Side-chain edits in a minibinder against a bacterial ATPase

The target, a bacterial ATPase or possibly one domain of it: MDELIAELKKRVDFKKTLVIGDVVLIAADDPQMLAFAVVTDISRDSSRKDEWWHVKMQMLSVPLQAMTWTLRMEQMCGLEMFTMGGKNRFMAPVRISYGDVVEKPPGKDGSQGKRNKKDLPGLRIVK

The starting binder, 63 residues long: SLAVLRTGERLAEGNPEYREFMEEYMSQGSEGLSDEEQDEKALEGVQAYNEKLLRDIRQEASQ

A model of the two together, with the target as the first chain:
């Protein structure tokens, strides 16, 4: 697992904080698996004296899976590996660069201009 | 819940290797697909990328 994590850190730009809306990369051992998930909620587990958090997420799998994991801050931010069901796991938020890396084209194609097309290109959303 | 797939695509904008893989994956046979079929294909693509990344890491570790 430690070698997997070290290699992931070379290939994936992880950030140090986790907020609702972030994408996390989850690594599991035995069998080795990687998965992305979107964090949909973070709430304090009030039943514990120590600081534990209920992390709700949607696993980007077929089919989509909603999951809630109860983790410490260090675990959900990738500072500390953890176990679930006797299996090692790693989770860390991935940096998403919106305007930091990509400069918007100055409208040379004139795609619309009426609407603010700040939305990322992607799959359609169905209400 | 529907924003989940869009967040996955926003990951592609910040991660060039993932973006390149997904752009190629989605460009193959996605024409004429329904919204539901496109969503499923995108999720399959995410899983395929993760399998490839894991396989690359395993090959390096075995060498």
């Amino acid at each position: 697992m430690d070698e997997l994590i070290a290699e992931l850190k070379k290939r994936v730009d992880f950030k140090k904080t986790l907020v609702i809306g972030d994408v996390v990369l989850i690594a599991a051992d035995d069998p080795q698996m990687l998965a992305f998930a979107v964090v949909t909620d973070i709430s304090r587990d009030s039943s514990r004296k120590d600081e534990w958090w209920h992390v709700k997420m949607q696993m980007l799998s077929v089919p989509l899976q909603a999951m809630t994991w109860t983790l410490r801050m260090e675990q959900m931010c990738g500072l500390e590996m953890f176990t679930m069901g006797g299996k090692n796991r790693f989770m860390a938020p991935v940096r998403i660069s919106y305007g930091d890396v990509v400069e918007k084209p100055p409208g040379k194609d004139g795609s619309q201009g009426k609407r603010n097309k700040k939305d990322l290109p992607g799959l359609r959303i169905v209400k | 819940s529907l924003a989940v797939l869009r967040t996955g695509e926003r990951l592609a904008e910040g991660n060039p290797e993932y973006r390149e893989f997904m752009e190629e994956y989605m460009s193959q046979g996605s024409e004429g697909l329904s919204d539901e079929e496109q969503d499923e294909k995108a999720l399959e693509g995410v899983q395929a990328y993760n399998e490839k990344l894991l396989r690359d890491i395993r090959q390096e570790a075995s060498q």

The site centred on a largely hydrophobic surface formed by the target's strands. Binder helix 1 lay against target V23, F36 and V38. Helix 3 ran from the target loop at L60 to L64, across target F36 and L34, to a target helix bearing L4, E7, L8 and R11. Below, target residues are labelled as such, and all others are the binder's.

Every structure and binding effect described here was predicted by computation, not measured. Each round edited the best design so far, called the parent, and was judged against it.

1. E40Q was predicted to be tolerated, with no real gain. In helix 3, E40 had only grazed target V62, whereas glutamine rested against it. A neutral amide is an easier neighbour for valine than a charge, but the closer contact made little difference, and the starting design remained the parent.

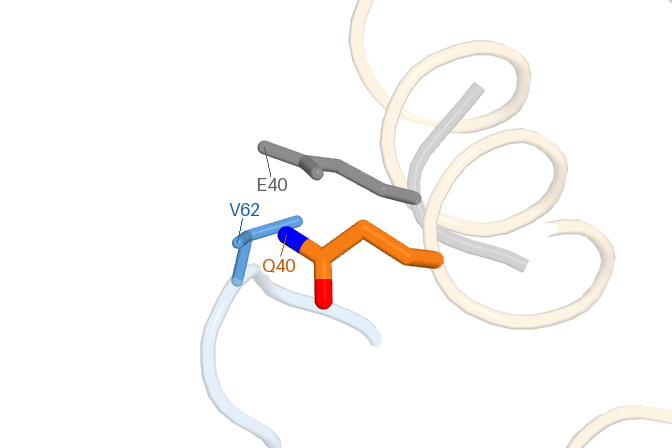
E40Q beside target V62, with the old side chain gray, the new one orange and target residues blue. The close-ups each come from a single predicted structure, whose polar contacts are dashed; the text goes by what most predictions agree on, which may be fewer bonds.

2. L54Q was predicted to weaken binding greatly. The helix 3 leucine had nestled against target Q32, M33 and L34, and the variant could not be placed reliably. Burying a polar amide there probably cost more in lost hydration than it returned. The leucine stayed.

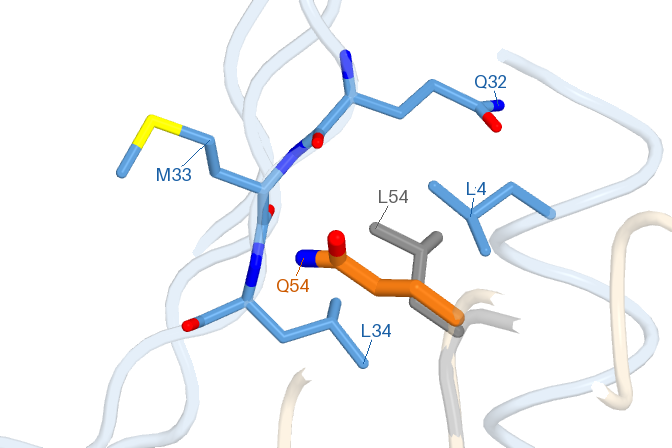
L54Q overlaid on the parent's pose, with target L4, Q32, M33 and L34.

3. A42L+L53D+E60W underperformed badly in silico and was dropped. Along helix 3, A42 had touched target L123, L53 had covered target L34, and E60 had formed a salt bridge with target R11. No dependable complex emerged. Putting a charge against leucine and removing an ion pair were both plausible costs, though neither was isolated.

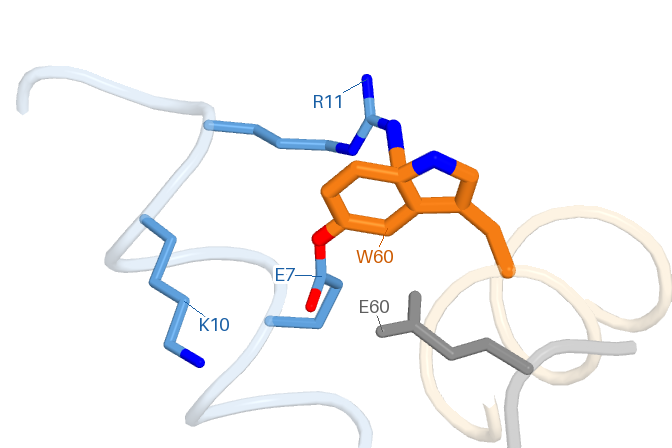
E60W with target E7, K10 and R11.

4. G8A+L11I was predicted to be advantageous, and the variant became the parent. In helix 1, I11 kept leucine's contact with target F36 and added target V23, while A8 just brushed target I125. The binder shifted, bringing L54 onto target L4 but costing T7, Q47 and Y49 contacts. Better packing by isoleucine or a helix steadied by alanine could explain the gain.

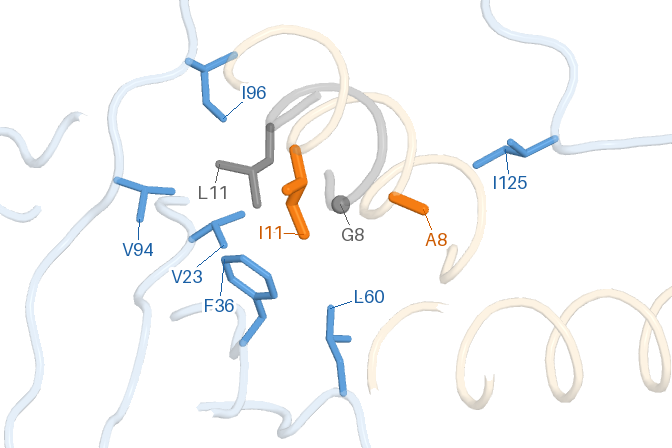
G8A+L11I with target V23, F36, I125 and nearby residues.

5. With L5F+E23Y+Q47W, predicted affinity was lower, so the parent stood. F5 reached target L64, and W47, in helix 3, spread over target M33, A35 and S61 and hydrogen-bonded to the backbone of target L60. However, position 23 left target L123, and in the shifted pose R10, L43 and N50 lost their respective contacts with target G21, L64 and F36. The new contacts apparently did not repay the disruption.

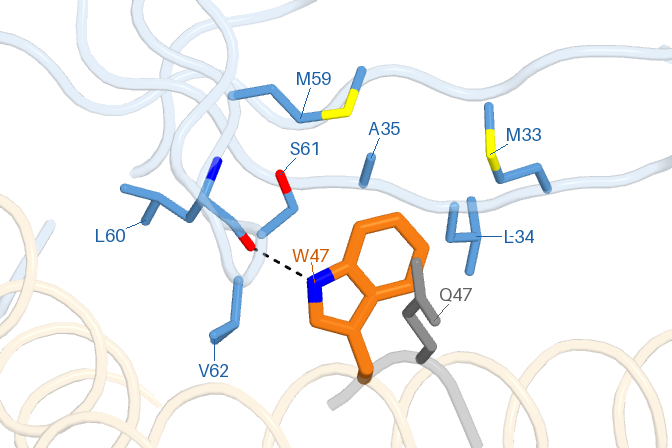
Q47W among target M33, A35, L60, S61 and their neighbours.

6. L53M was predicted to be severely damaging and was discarded. L53 had leaned on target L34, and the methionine variant had no trustworthy placement. Both side chains are hydrophobic, so the contacts did not explain the size of the loss, although methionine's flexibility may have contributed.

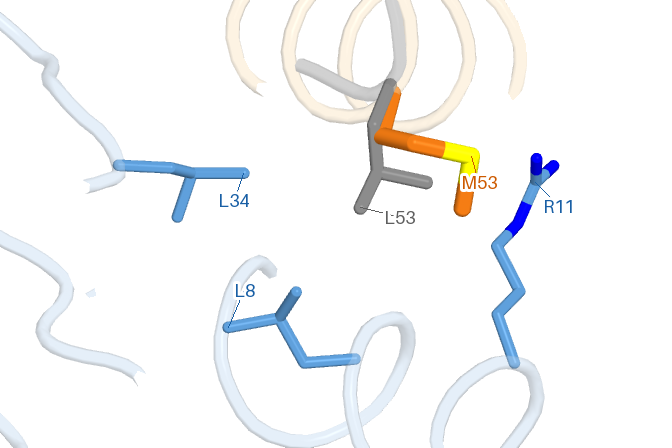
L53M overlaid on the parent's pose, with target L8, R11 and L34.

7. V4I+E9M+I57Y made the modelled interaction much weaker and was not kept. In helix 1, V4 had met target L64 and E9 target L123, while I57 in helix 3 had sat among target L4, E7, L8 and R11. The variant's pose was uncertain. Tyrosine may have been too large for that niche, but the other edits could share the blame.

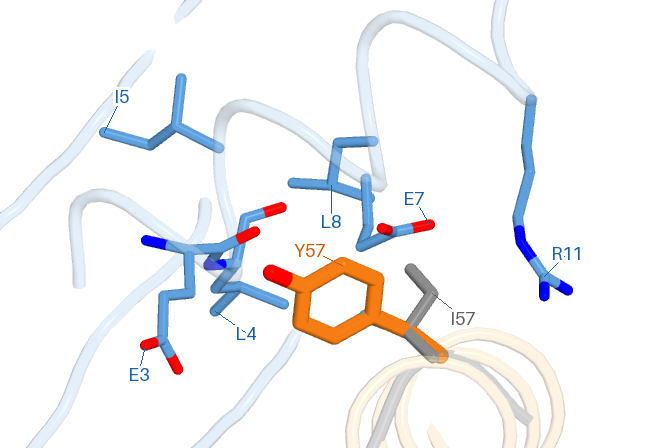
I57Y overlaid on the parent's pose, near target L4, E7, L8 and R11.

8. For I57V+E60D, predicted affinity was far lower, leaving the parent unchanged. Each edit removed one carbon from a side chain facing the target helix, and no convincing arrangement resulted. Valine may have underfilled the space by target L4 and L8, or aspartate may have fallen short of target R11.

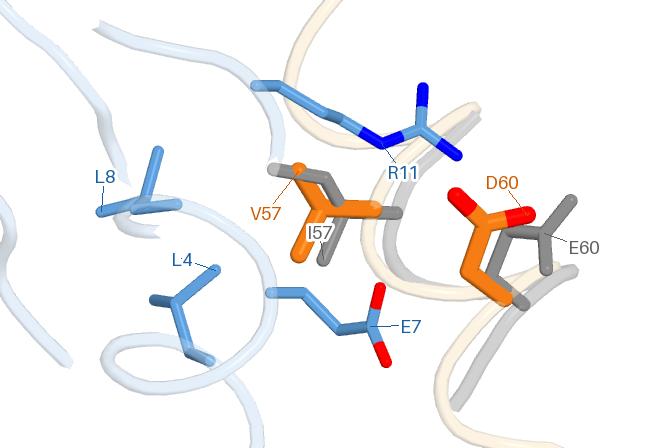
I57V+E60D overlaid on the parent's pose, with target L4, E7, L8 and R11.

9. R10L+M22I was predicted to weaken binding sharply and was set aside. R10, in helix 1, had donated a hydrogen bond to the backbone of target G21, which leucine's side chain cannot do. M22, in helix 2, had no lasting target contact, though replacing it could have disturbed the fold. With no reliable structure, the cause stayed open.

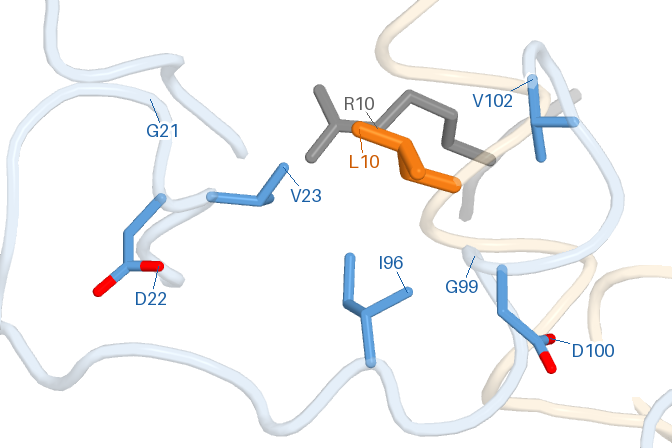
R10L near target G21, D22, V23 and I96.

10. R10Y underperformed by a wide margin in silico, and arginine was retained. The variant could not be positioned with confidence. This single edit showed that position 10 mattered in itself, perhaps because tyrosine lacked arginine's charge and flexible reach toward the backbone of target G21.

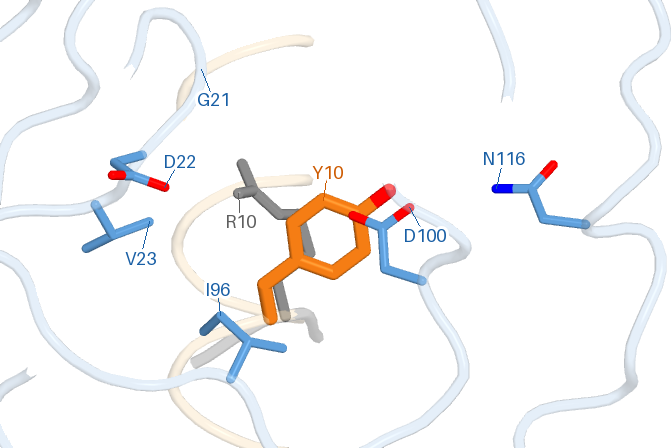
R10Y overlaid on the parent's pose, near target G21, D22, V23 and I96.

11. A3F+E40Q+A61L was predicted to strengthen binding greatly, and all three edits were carried forward. Neither alanine had engaged the target steadily. Now F3 in helix 1 lay against target V38, Q58 and L64, and L61 in helix 3 against target E3 and E7. Q40 only skimmed target V62. As the binder moved, Q47 settled on that valine and E60 lost its salt bridge to target R11. Extra nonpolar packing at the two ends was the likeliest explanation, though neither end was tested alone.

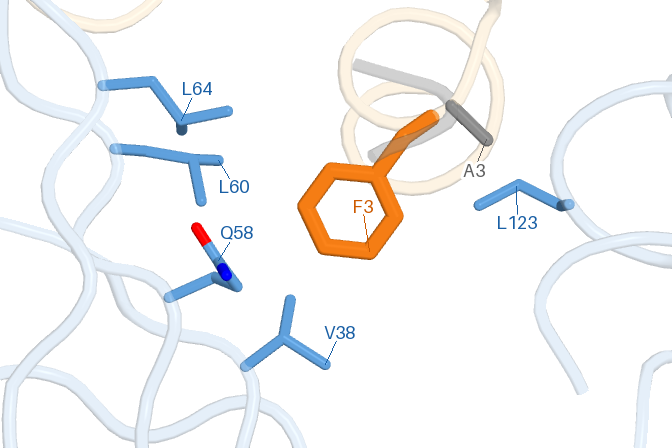
A3F with target V38, Q58, L60, L64 and L123.

12. After F3Y+E9R+L61P, the modelled interaction became far weaker, and the parent was kept. No credible pose was found. Tyrosine added a hydroxyl to the ring that had faced target V38 and L64, and proline may have distorted the helix end beside target E3 and E7. E9 had no stable contact, but its charge reversal could also have mattered.

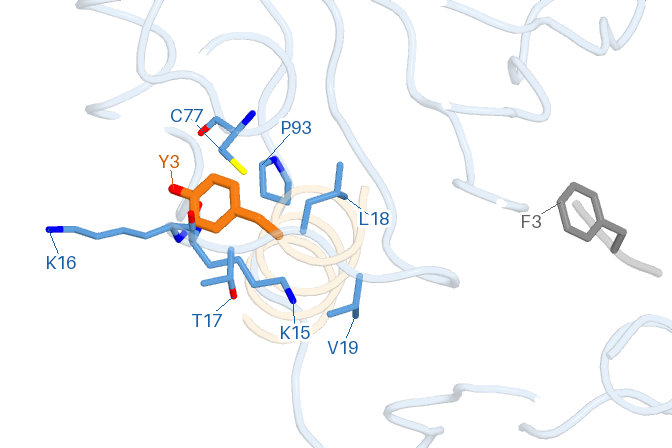
F3Y overlaid on the parent's pose, with target K15 to V19, C77 and P93 drawn.

13. R6L+N50W was predicted to be highly damaging and was rejected. R6 in helix 1 had touched target L120, and N50 in helix 3 had fitted against target L34 and F36. The variant's placement was unresolved. Tryptophan plausibly crowded the centre of the interface, although its effect could not be separated from that of R6L.

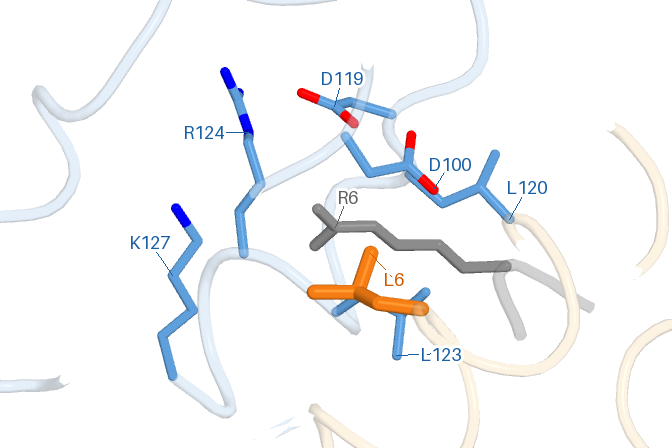
R6L overlaid on the parent's pose, near target D119, L120 and L123.

14. R10H gave a much lower predicted affinity and was not adopted. The arginine had both bonded to the backbone of target G21 and lain along target I96. Histidine, shorter and mostly uncharged, probably could not do both jobs, and the variant lacked a well-defined pose.

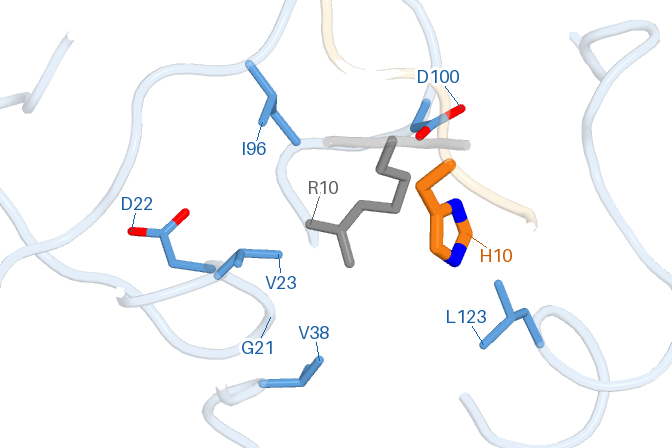
R10H overlaid on the parent's pose, near target G21, D22 and I96.

15. Y18F outperformed the parent in silico and replaced it. This helix 2 ring met target F36 with or without its hydroxyl. The pose adjusted, so that the G14 backbone hydrogen-bonded to target Y98 and Y49 regained target F36. Shedding a polar group may have let the aromatic cluster settle more snugly.

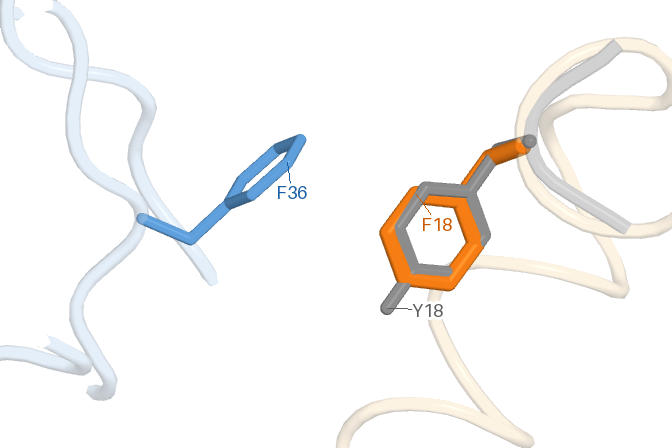
Y18F beside target F36.

16. L53F was predicted to be tolerated but no better, so the parent kept leucine. The ring held on to target L34 and also reached target L8, R11 and V12. Meanwhile, G14 lost its bond to target Y98 and L61 its contact with target E7, which may have cancelled the gain.

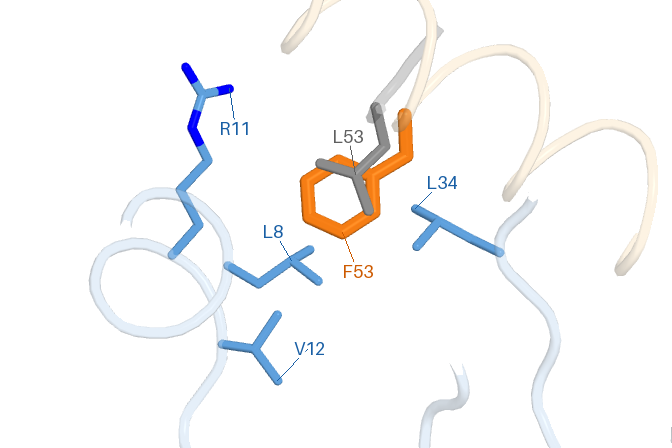
L53F with target L8, R11, V12 and L34.

17. I11N+L54F left the modelled interaction much weaker and was discarded. I11 had covered target V23 and F36, and L54 had filled the space by target L4, Q32, M33 and L34. No secure placement emerged. A polar amide at the first site, an oversized ring at the second, or both could have been responsible.

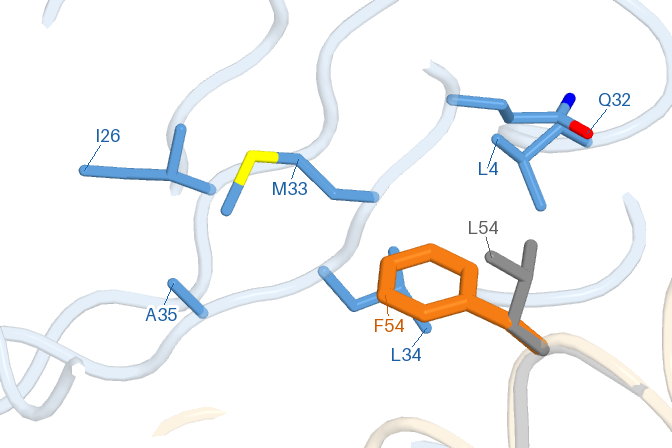
L54F overlaid on the parent's pose, near target L4, Q32, M33 and L34.

The best design came from round 15. It carried A3F+G8A+L11I+Y18F+E40Q+A61L, had a confidently modelled interface, and far outperformed the start in silico.

Its sequence: SLFVLRTAERIAEGNPEFREFMEEYMSQGSEGLSDEEQDQKALEGVQAYNEKLLRDIRQELSQ

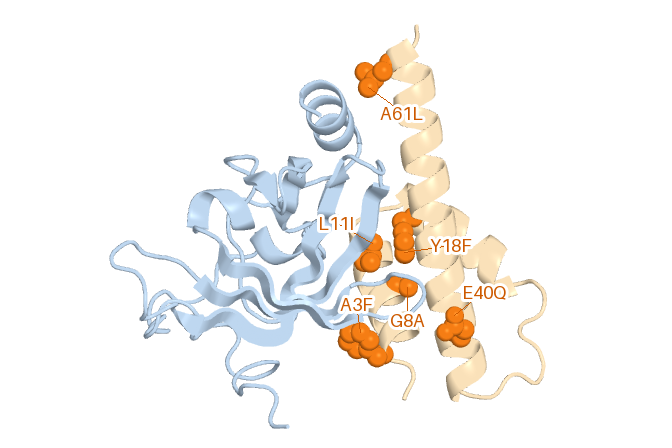
The final complex, with the target pale blue, the binder pale orange and side chains that differ from the start as orange spheres.

Against this target, the predictions favored a long, closely fitted hydrophobic face. I11, F18, Y49 and the compact N50 surrounded target F36, while L43 and V46 covered the loop at target L60. F3 against target V38 and L61 against the target helix extended that face, and arrived together in the largest gain. Helix 3 did best with leucine at 54 and isoleucine at 57, although 57 was only changed alongside other positions. Position 53 accepted leucine or phenylalanine, but not methionine. The clearest polar preference was arginine at 10, which reached the backbone of target G21 and lay on target I96.

The predictions argued against replacing R10 or putting glutamine at 54. Less directly, combined edits warned against polar groups at 3, 11 and 53, large rings at 50, 54 and 57, and proline at 61. Added bulk was not reliably helpful even when it made new contacts, since others could be lost as a result.